The target is the curli production assembly/transport component CsgE: MLKKLILLVLLFTPVSQADEIELGGMVLDRTISRFGKDFFFYYTSYWRDIPSTNGITVVIHEQVYPQAGTYLWVEMEQTKIFQTYFGRRQNDVKKMAEKAILISINEVARVKADSVFDTPQDNNF

The starting binder is a nanobody, numbered sequentially along its chain: EVQLVESGGGLVQTGGSLRLSCTASGSISSFFVMGWYRQVPGTQYELVAGILSSGTTDYEDSVKGRFTISRDNAKNTLYLQMNSLKPEDTGMYYCAGLLRRSGSYSWGQGTQVTVSS

In silico complex, binder last:
Amino acid sequence: MLKKLILLVLLFTPVSQADEIELGGMVLDRTISRFGKDFFFYYTSYWRDIPSTNGITVVIHEQVYPQAGTYLWVEMEQTKIFQTYFGRRQNDVKKMAEKAILISINEVARVKADSVFDTPQDNNF
Amino acid sequence: EVQLVESGGGLVQTGGSLRLSCTASGSISSFFVMGWYRQVPGTQYELVAGILSSGTTDYEDSVKGRFTISRDNAKNTLYLQMNSLKPEDTGMYYCAGLLRRSGSYSWGQGTQVTVSS
Repeated sequence: MLKKLILLVLLFTPVSQADEIELGGMVLDRTISRFGKDFFFYYTSYWRDIPSTNGITVVIHEQVYPQAGTYLWVEMEQTKIFQTYFGRRQNDVKKMAEKAILISINEVARVKADSVFDTPQDNNF
Repeated sequence: EVQLVESGGGLVQTGGSLRLSCTASGSISSFFVMGWYRQVPGTQYELVAGILSSGTTDYEDSVKGRFTISRDNAKNTLYLQMNSLKPEDTGMYYCAGLLRRSGSYSWGQGTQVTVSS
């Protein structure tokens, strides 16, 4: 299989510095509350170990409802992949972030597969 | 490089049970995530059940309440207990794991599960 040969063409994107180091995808923090910041912290602590995230953007959103709690959702490449509510009663924020990561691992694979399949070999013959 | 070897697949009638095992050649505690994937012919792989190193689990909706993922670090083995099996559970089941700071999954060779009516 010649998967590695194609990488030589991509490496012309100059190794941009970073790099022969694989840069992970971005996780943008749109959270507001302490629970949201804790979720973001736990989520990102796992995110860096997910392979093949380069070029993928995740946004962690929060809508706070005073007296009712917060609605949090995770968006990957414009698709909501996870959602949860944190009430004023203690929720296990770490456990919810871990569930979001399990879902994210699968969604990264789908996004990368779709990118490959949806990019026809257009050679302008 | 940690190798993964699945076992425990086979033919079972609807309503039956199977327990899949996945034995690692090295320490299973080195994986930050492990899981069971299945492939029904003509489809993509789907995650059936996953477990983080913390012990947190998650399941595909169609198997919730019927399947249980677990691991035994002392035996370097990941398990999938499959109960109340249905014909749509038929497929090739793969064990997979991701080492911290790895760039890839480690995959087993798969074990066939066939559920007859």

Every structure and every effect on binding described here is computed, not measured.

The first step puts leucine in place of the binder's Phe32 in CDR1, with aspartate in place of Leu98 and phenylalanine in place of Tyr105 in CDR3. It ranks worse than the start. The pose shifts, and Leu32 keeps the target's Tyr46 and Asp49 while adding Ile50. Asp98 trades packing on the target's Pro51 for contact with Ile50 and a hydrogen bond to Ser52, and Phe105 loses the tyrosine's faint touch on Pro51 and Ile105. The new contacts may not repay those lost.

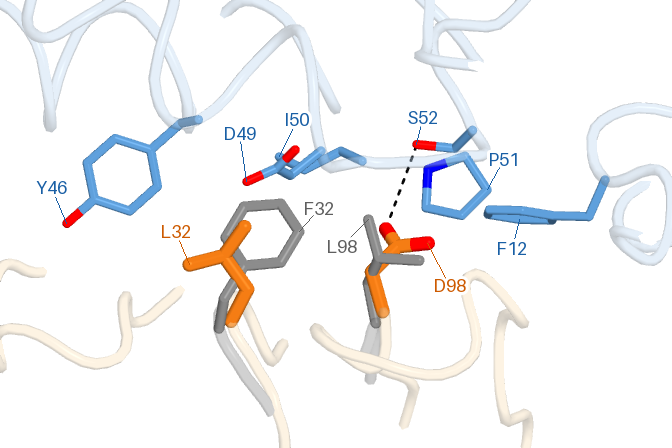
Leucine in place of Phe32 and aspartate in place of Leu98 near the target's Tyr46, Asp49, Ile50, Pro51 and Ser52, with old side chains gray, new ones orange and target residues blue. Only one of the repeated predictions is pictured each time, with dashes for its possible hydrogen bonds; the description keeps to bonds found in a majority of the models.

With the start still the incumbent, we try proline in place of Val33, arginine in place of Ser54 and phenylalanine in place of Tyr105. The predicted loss is large, and no reliable pose emerges. Val33 rests on the target's Ile105, and Ser54, in CDR2, hydrogen-bonds to its Glu98. Proline may strain the loop, or arginine may be too long for serine's role.

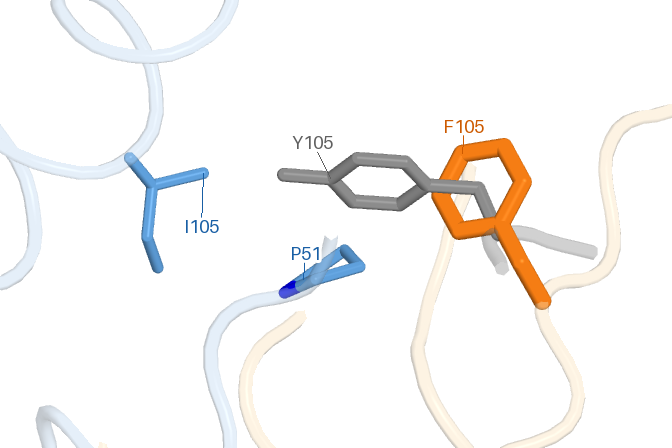
Phenylalanine in place of Tyr105, laid onto the earlier pose by the target's Pro51 and Ile105.

Now comes leucine in place of Phe32 alone, and it is predicted to weaken binding. The phenyl ring lies against the target's Tyr46 and Asp49, whereas leucine only grazes Asp49. The binder's Asp58 also loses the target's Leu102. A broad, flat ring seems to cover this patch better than a branched chain.

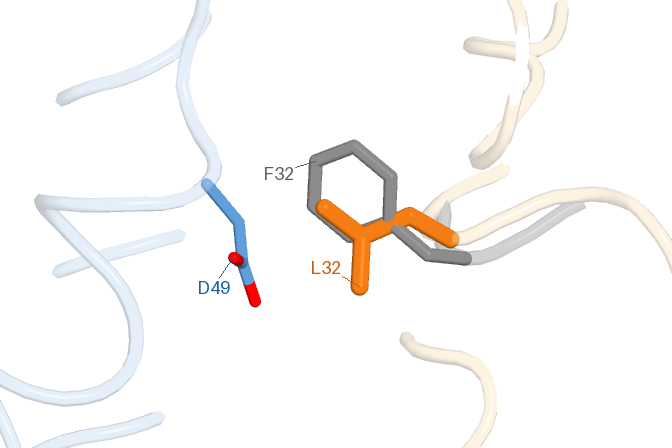
Leucine in place of Phe32, beside the target's Asp49.

Isoleucine in place of Val33, arginine in place of Thr56 and alanine in place of Leu98 together come out far behind in the prediction. The binder finds no dependable position. Thr56 both touches and hydrogen-bonds to the target's Glu98, a fit that a long arginine may miss despite its complementary charge. Alanine also removes most of the side chain that meets the target's Pro51.

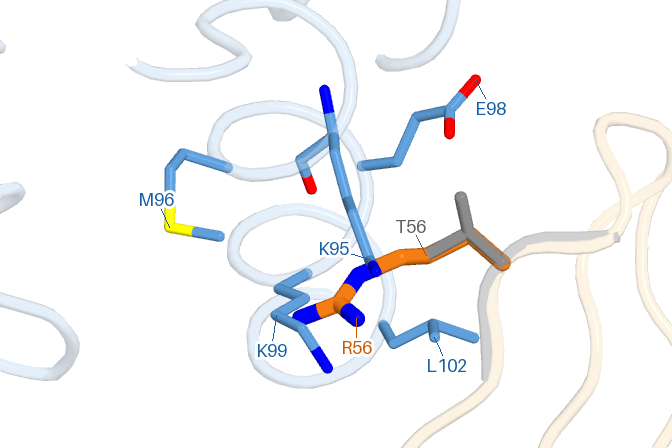
Arginine in place of Thr56, laid onto the earlier pose near the target's Lys95, Glu98, Lys99 and Leu102.

With lysine in place of Phe32 and tryptophan in place of Asp58, we expect a much weaker binder. The pose is uncertain, so we reason from the incumbent. Lysine gives up the ring against the target's Tyr46, and tryptophan brings considerable bulk to where a small aspartate meets its Leu102. Either could be responsible.

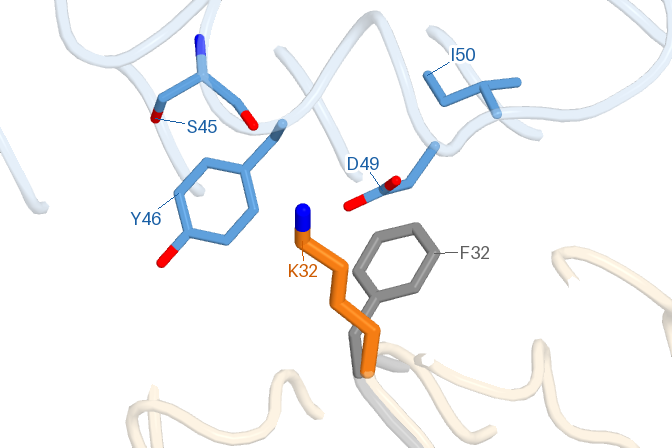
Lysine in place of Phe32, laid onto the earlier pose by the target's Ser45, Tyr46, Asp49 and Ile50.

The next step combines leucine in place of Phe32, valine in place of Gly50 and isoleucine in place of Leu52. It ranks far worse, with no trustworthy pose. Gly50 just brushes the target's Leu102, and Leu52 sits against its Glu98 and Leu102. Leucine at 32 costs less on its own, so the CDR2 replacements probably add harm, perhaps by branching close to the backbone.

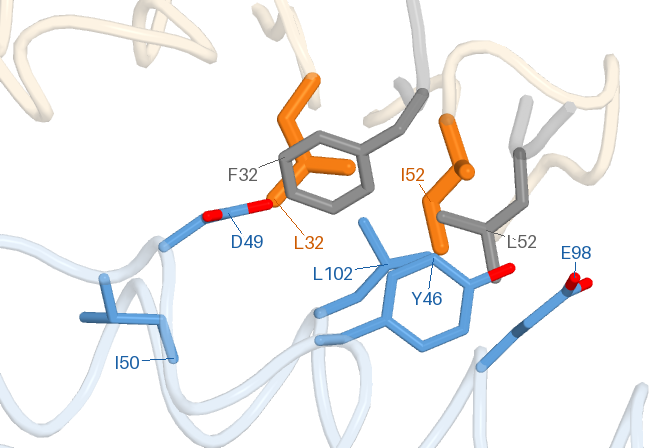
Isoleucine in place of Leu52 and leucine in place of Phe32, with the target's Tyr46, Asp49, Glu98 and Leu102.

Isoleucine in place of Thr57 gives a predicted loss. Threonine's backbone hydrogen-bonds to the target's Lys99, while isoleucine has only glancing contact with Lys99 and Leu102. Both residues have the same backbone atoms, so the side chain presumably influences how this stretch of CDR2 sits.

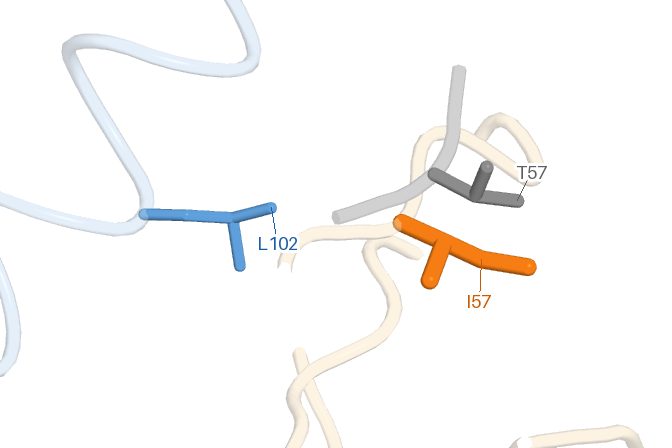
Isoleucine in place of Thr57, near the target's Leu102.

Glutamate in place of Phe32 and glutamate in place of Leu52 are predicted to weaken binding greatly. No convincing complex forms. The hydrophobic originals lie against the target's Asp49 and Glu98 respectively, so each replacement would give up nonpolar contact and bring a negative charge toward another.

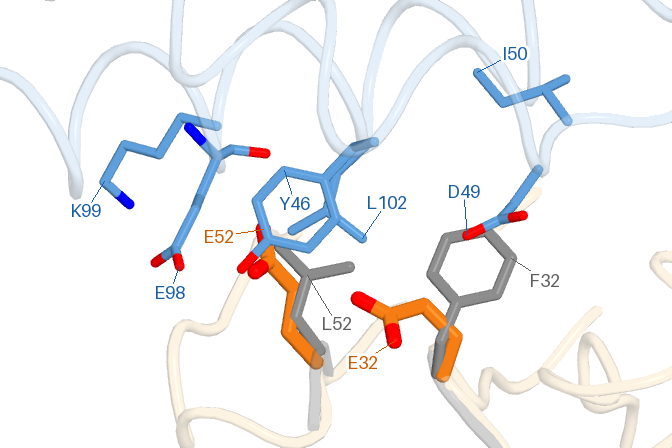
Glutamate in place of both Leu52 and Phe32, laid onto the earlier pose near the target's Tyr46, Asp49, Glu98 and Leu102.

We turn to glycine in place of Phe32, arginine in place of Leu52 and valine in place of Thr56. This design falls far behind in the prediction and has no settled pose. Glycine removes the ring on the target's Tyr46, arginine puts charge beside its Leu102, and valine lacks the hydroxyl for bonding to its Glu98. We cannot apportion the cost.

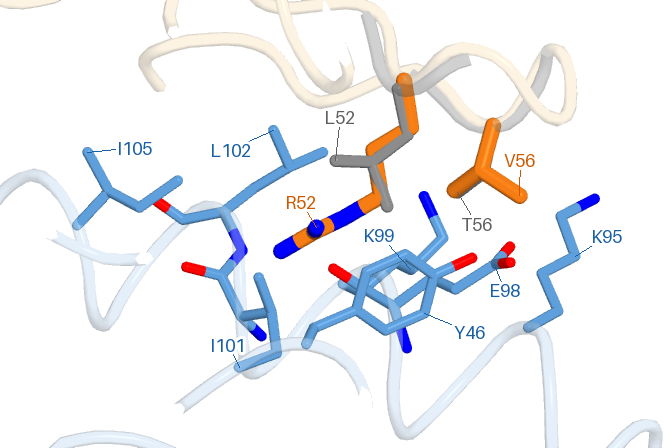
Arginine in place of Leu52 and valine in place of Thr56, laid onto the earlier pose by the target's Tyr46, Glu98, Lys99 and Leu102.

Serine in place of Thr56, proline in place of Leu98 and leucine in place of Gly103 bring a large predicted loss. Again the binder cannot be placed reliably. Serine keeps a hydroxyl for the target's Glu98 but loses a methyl group. Leu98 and Gly103 both adjoin the target's Pro51, and replacing them this way may distort CDR3.

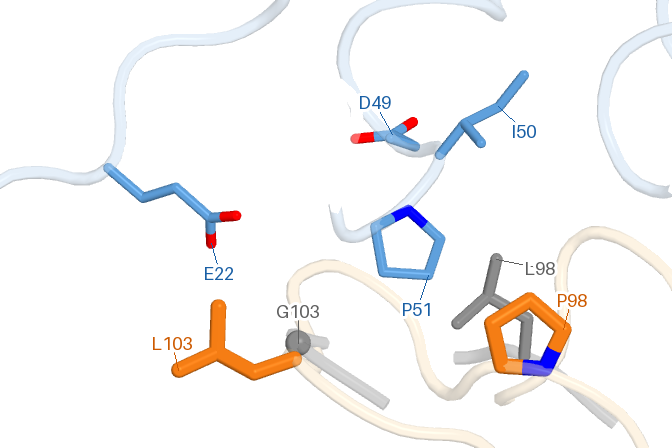
Leucine in place of Gly103 and proline in place of Leu98, laid onto the earlier pose near the target's Asp49, Ile50 and Pro51.

Methionine in place of Leu52 ranks better and becomes the incumbent. It keeps leucine's contacts with the target's Glu98 and Leu102 and also reaches Tyr46 and Ile101. The pose shifts, and CDR3 engages further: the binder's Arg100 leans on the target's Tyr46 and hydrogen-bonds to the backbone of Ser45, while the backbone of the binder's Arg101 bonds to the target's Asp49. A longer, unbranched hydrophobic chain appears to fit better between the target's helices.

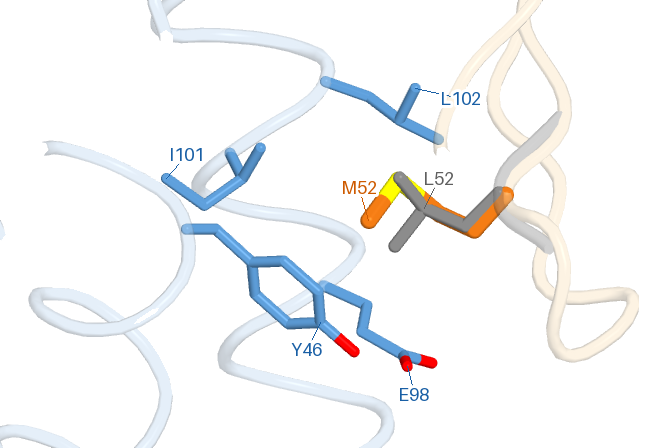
Methionine in place of Leu52, among the target's Tyr46, Glu98, Ile101 and Leu102.

On this new incumbent, isoleucine in place of Tyr105 is expected to make a far weaker binder. The tyrosine now lies against the target's Pro51 and Ile105, and without it the pose becomes unreliable. Aromatic rings stack well on proline, so hydrophobicity alone is probably not enough here.

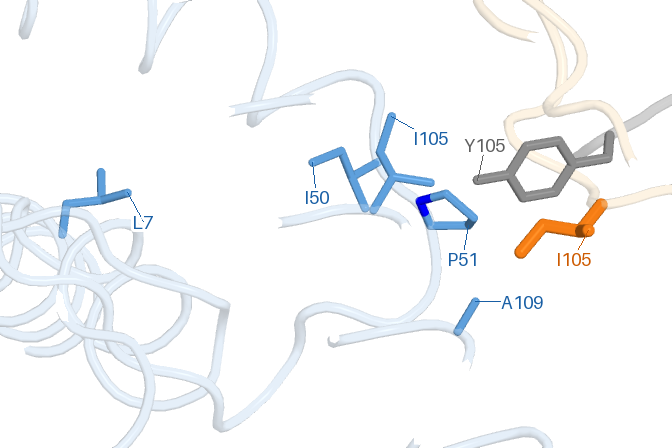
Isoleucine in place of the binder's Tyr105, near the target's Ile50, Pro51 and Ile105.

Threonine in place of Met52 ranks far worse, leaving no credible pose. Short, polar and branched near the backbone, threonine is unlikely to span the distance from the target's Leu102 to its Tyr46 as methionine does.

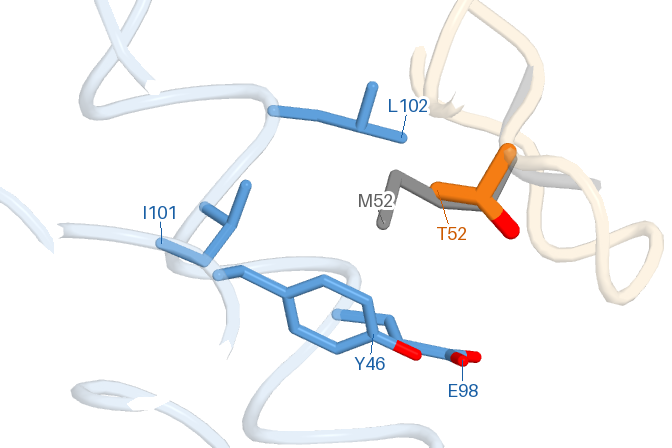
Threonine in place of Met52, laid onto the earlier pose among the target's Tyr46, Glu98, Ile101 and Leu102.

Next are isoleucine in place of Met52, serine in place of Thr56 and serine in place of Arg101. The prediction puts them far behind, with the binder's position unresolved. Losing methionine's reach would fit the previous step. But serine at 56 may also sit less snugly on the target's Glu98, and the change at 101 may disturb the backbone bond to its Asp49.

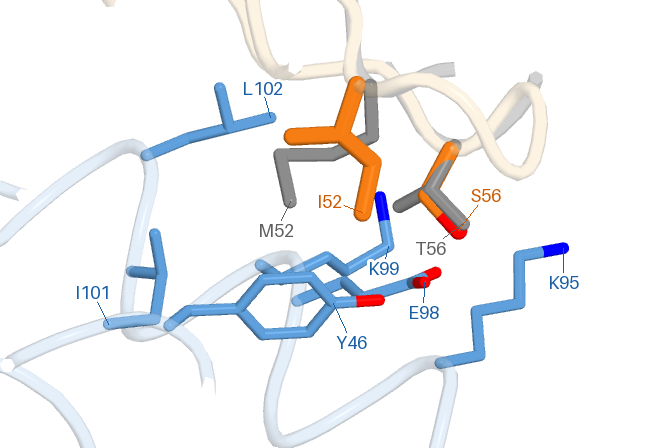
Isoleucine in place of Met52 and serine in place of Thr56, laid onto the earlier pose by the target's Tyr46, Glu98, Ile101 and Leu102.

For lysine in place of Arg101, the result is a predicted loss. The pose shifts, yet the positive charge remains, as does the backbone hydrogen bond to the target's Asp49. The contacts do not explain this one.

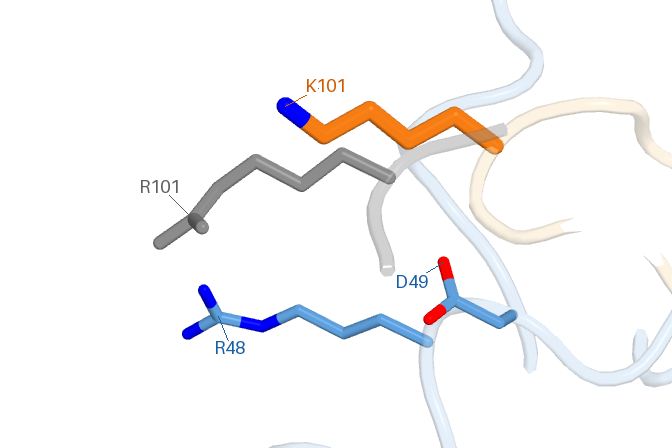
Lysine in place of Arg101, beside the target's Arg48 and Asp49.

Isoleucine in place of Val33 and asparagine in place of Asp58 come out ahead in the prediction, and both join Met52 in the incumbent. Each keeps its partners on the target: Ile105 for position 33, and Leu102 and Ile103 for position 58. The binder's Leu98 gains the target's Ile50, while Arg100 slips off Tyr46. Isoleucine may fill more space, and a neutral amide may suit hydrophobic neighbors better than a carboxylate, but neither is tested alone. Ile33 also appears in an earlier large loss, so its companions evidently matter.

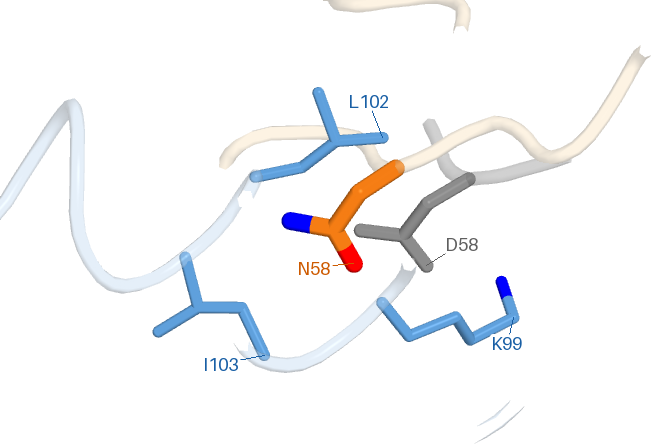
Asparagine in place of Asp58, with the target's Lys99, Leu102 and Ile103.

Glycine in place of Arg101, lysine in place of Ser104 and tryptophan in place of Tyr105 are predicted to strengthen binding, and all are kept. Glycine preserves the backbone bond to the target's Asp49 while removing a positive charge close to its Arg48. Lys104, like serine, only skims the target's Pro51. Tyrosine in the incumbent rests on Pro51, whereas tryptophan also covers the target's Ile105, and the binder's Arg100 regains the target's Tyr46. Less repulsion and a larger ring are both plausible causes, and we cannot separate them.

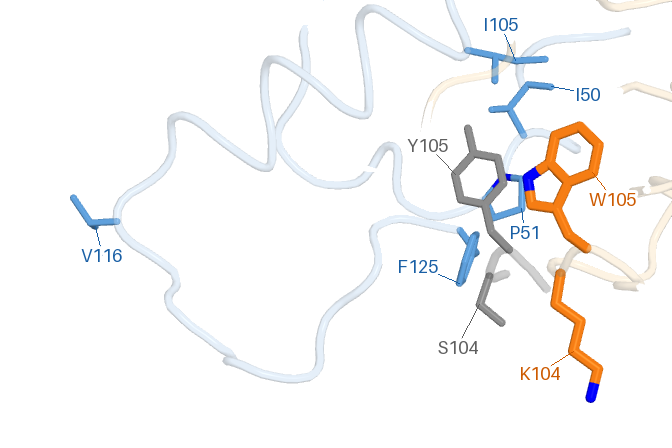
Tryptophan in place of Tyr105 and lysine in place of Ser104, near the target's Ile50, Pro51, Ile105 and Phe125.

That design is the overall best. It carries Ile33, Met52, Asn58, Gly101, Lys104 and Trp105, ranks far better than the start, and has a confidently predicted interface: EVQLVESGGGLVQTGGSLRLSCTASGSISSFFIMGWYRQVPGTQYELVAGIMSSGTTNYEDSVKGRFTISRDNAKNTLYLQMNSLKPEDTGMYYCAGLLRGSGKWSWGQGTQVTVSS

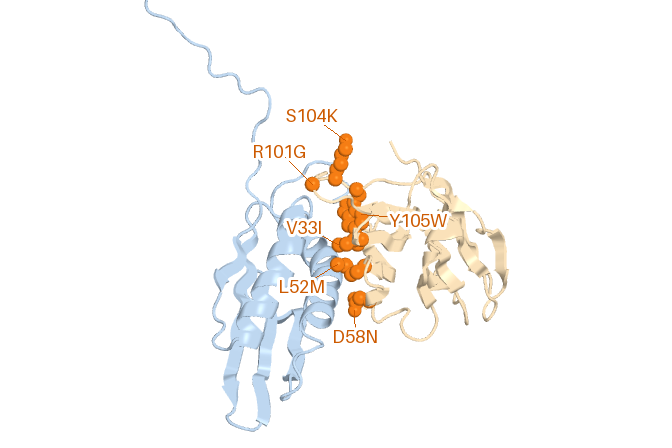
The whole final complex, with the target pale blue, the binder pale orange and side chains that differ from the start as orange spheres.

So what does CsgE want? The predictions favor hydrophobic side chains of particular shapes. At binder position 52, they prefer long, flexible methionine against the target's Tyr46, Glu98 and Leu102. They favor aromatic rings at 32, on the target's Tyr46 and Asp49, and at 105, on its Pro51 and Ile105. The binder's Ile33, Leu98 and neutral Asn58 extend the packing over the target's Ile105, Ile50 and Ile103 respectively.

Around this core, the best model uses small hydroxyl residues at 54 and 56 to bond to the target's Glu98, and the backbones of Thr57 and Gly101 to bond to its Lys99 and Asp49. Salt bridges join the binder's Arg100 to the target's Asp49, and the binder's Glu60 to the target's Arg110. The framework also contributes untested contacts, including Leu47 on the target's Ile105, and Tyr45 and Trp107 on its Phe125.

The predictions argue against branched aliphatic replacements for the rings at 32 and 105, a short polar residue at 52, isoleucine at 57 and lysine at 101. On the weaker evidence of combined replacements, they also discourage charge at 32 or 52, bulk at 54, 56 or 58, and proline at 33 or 98.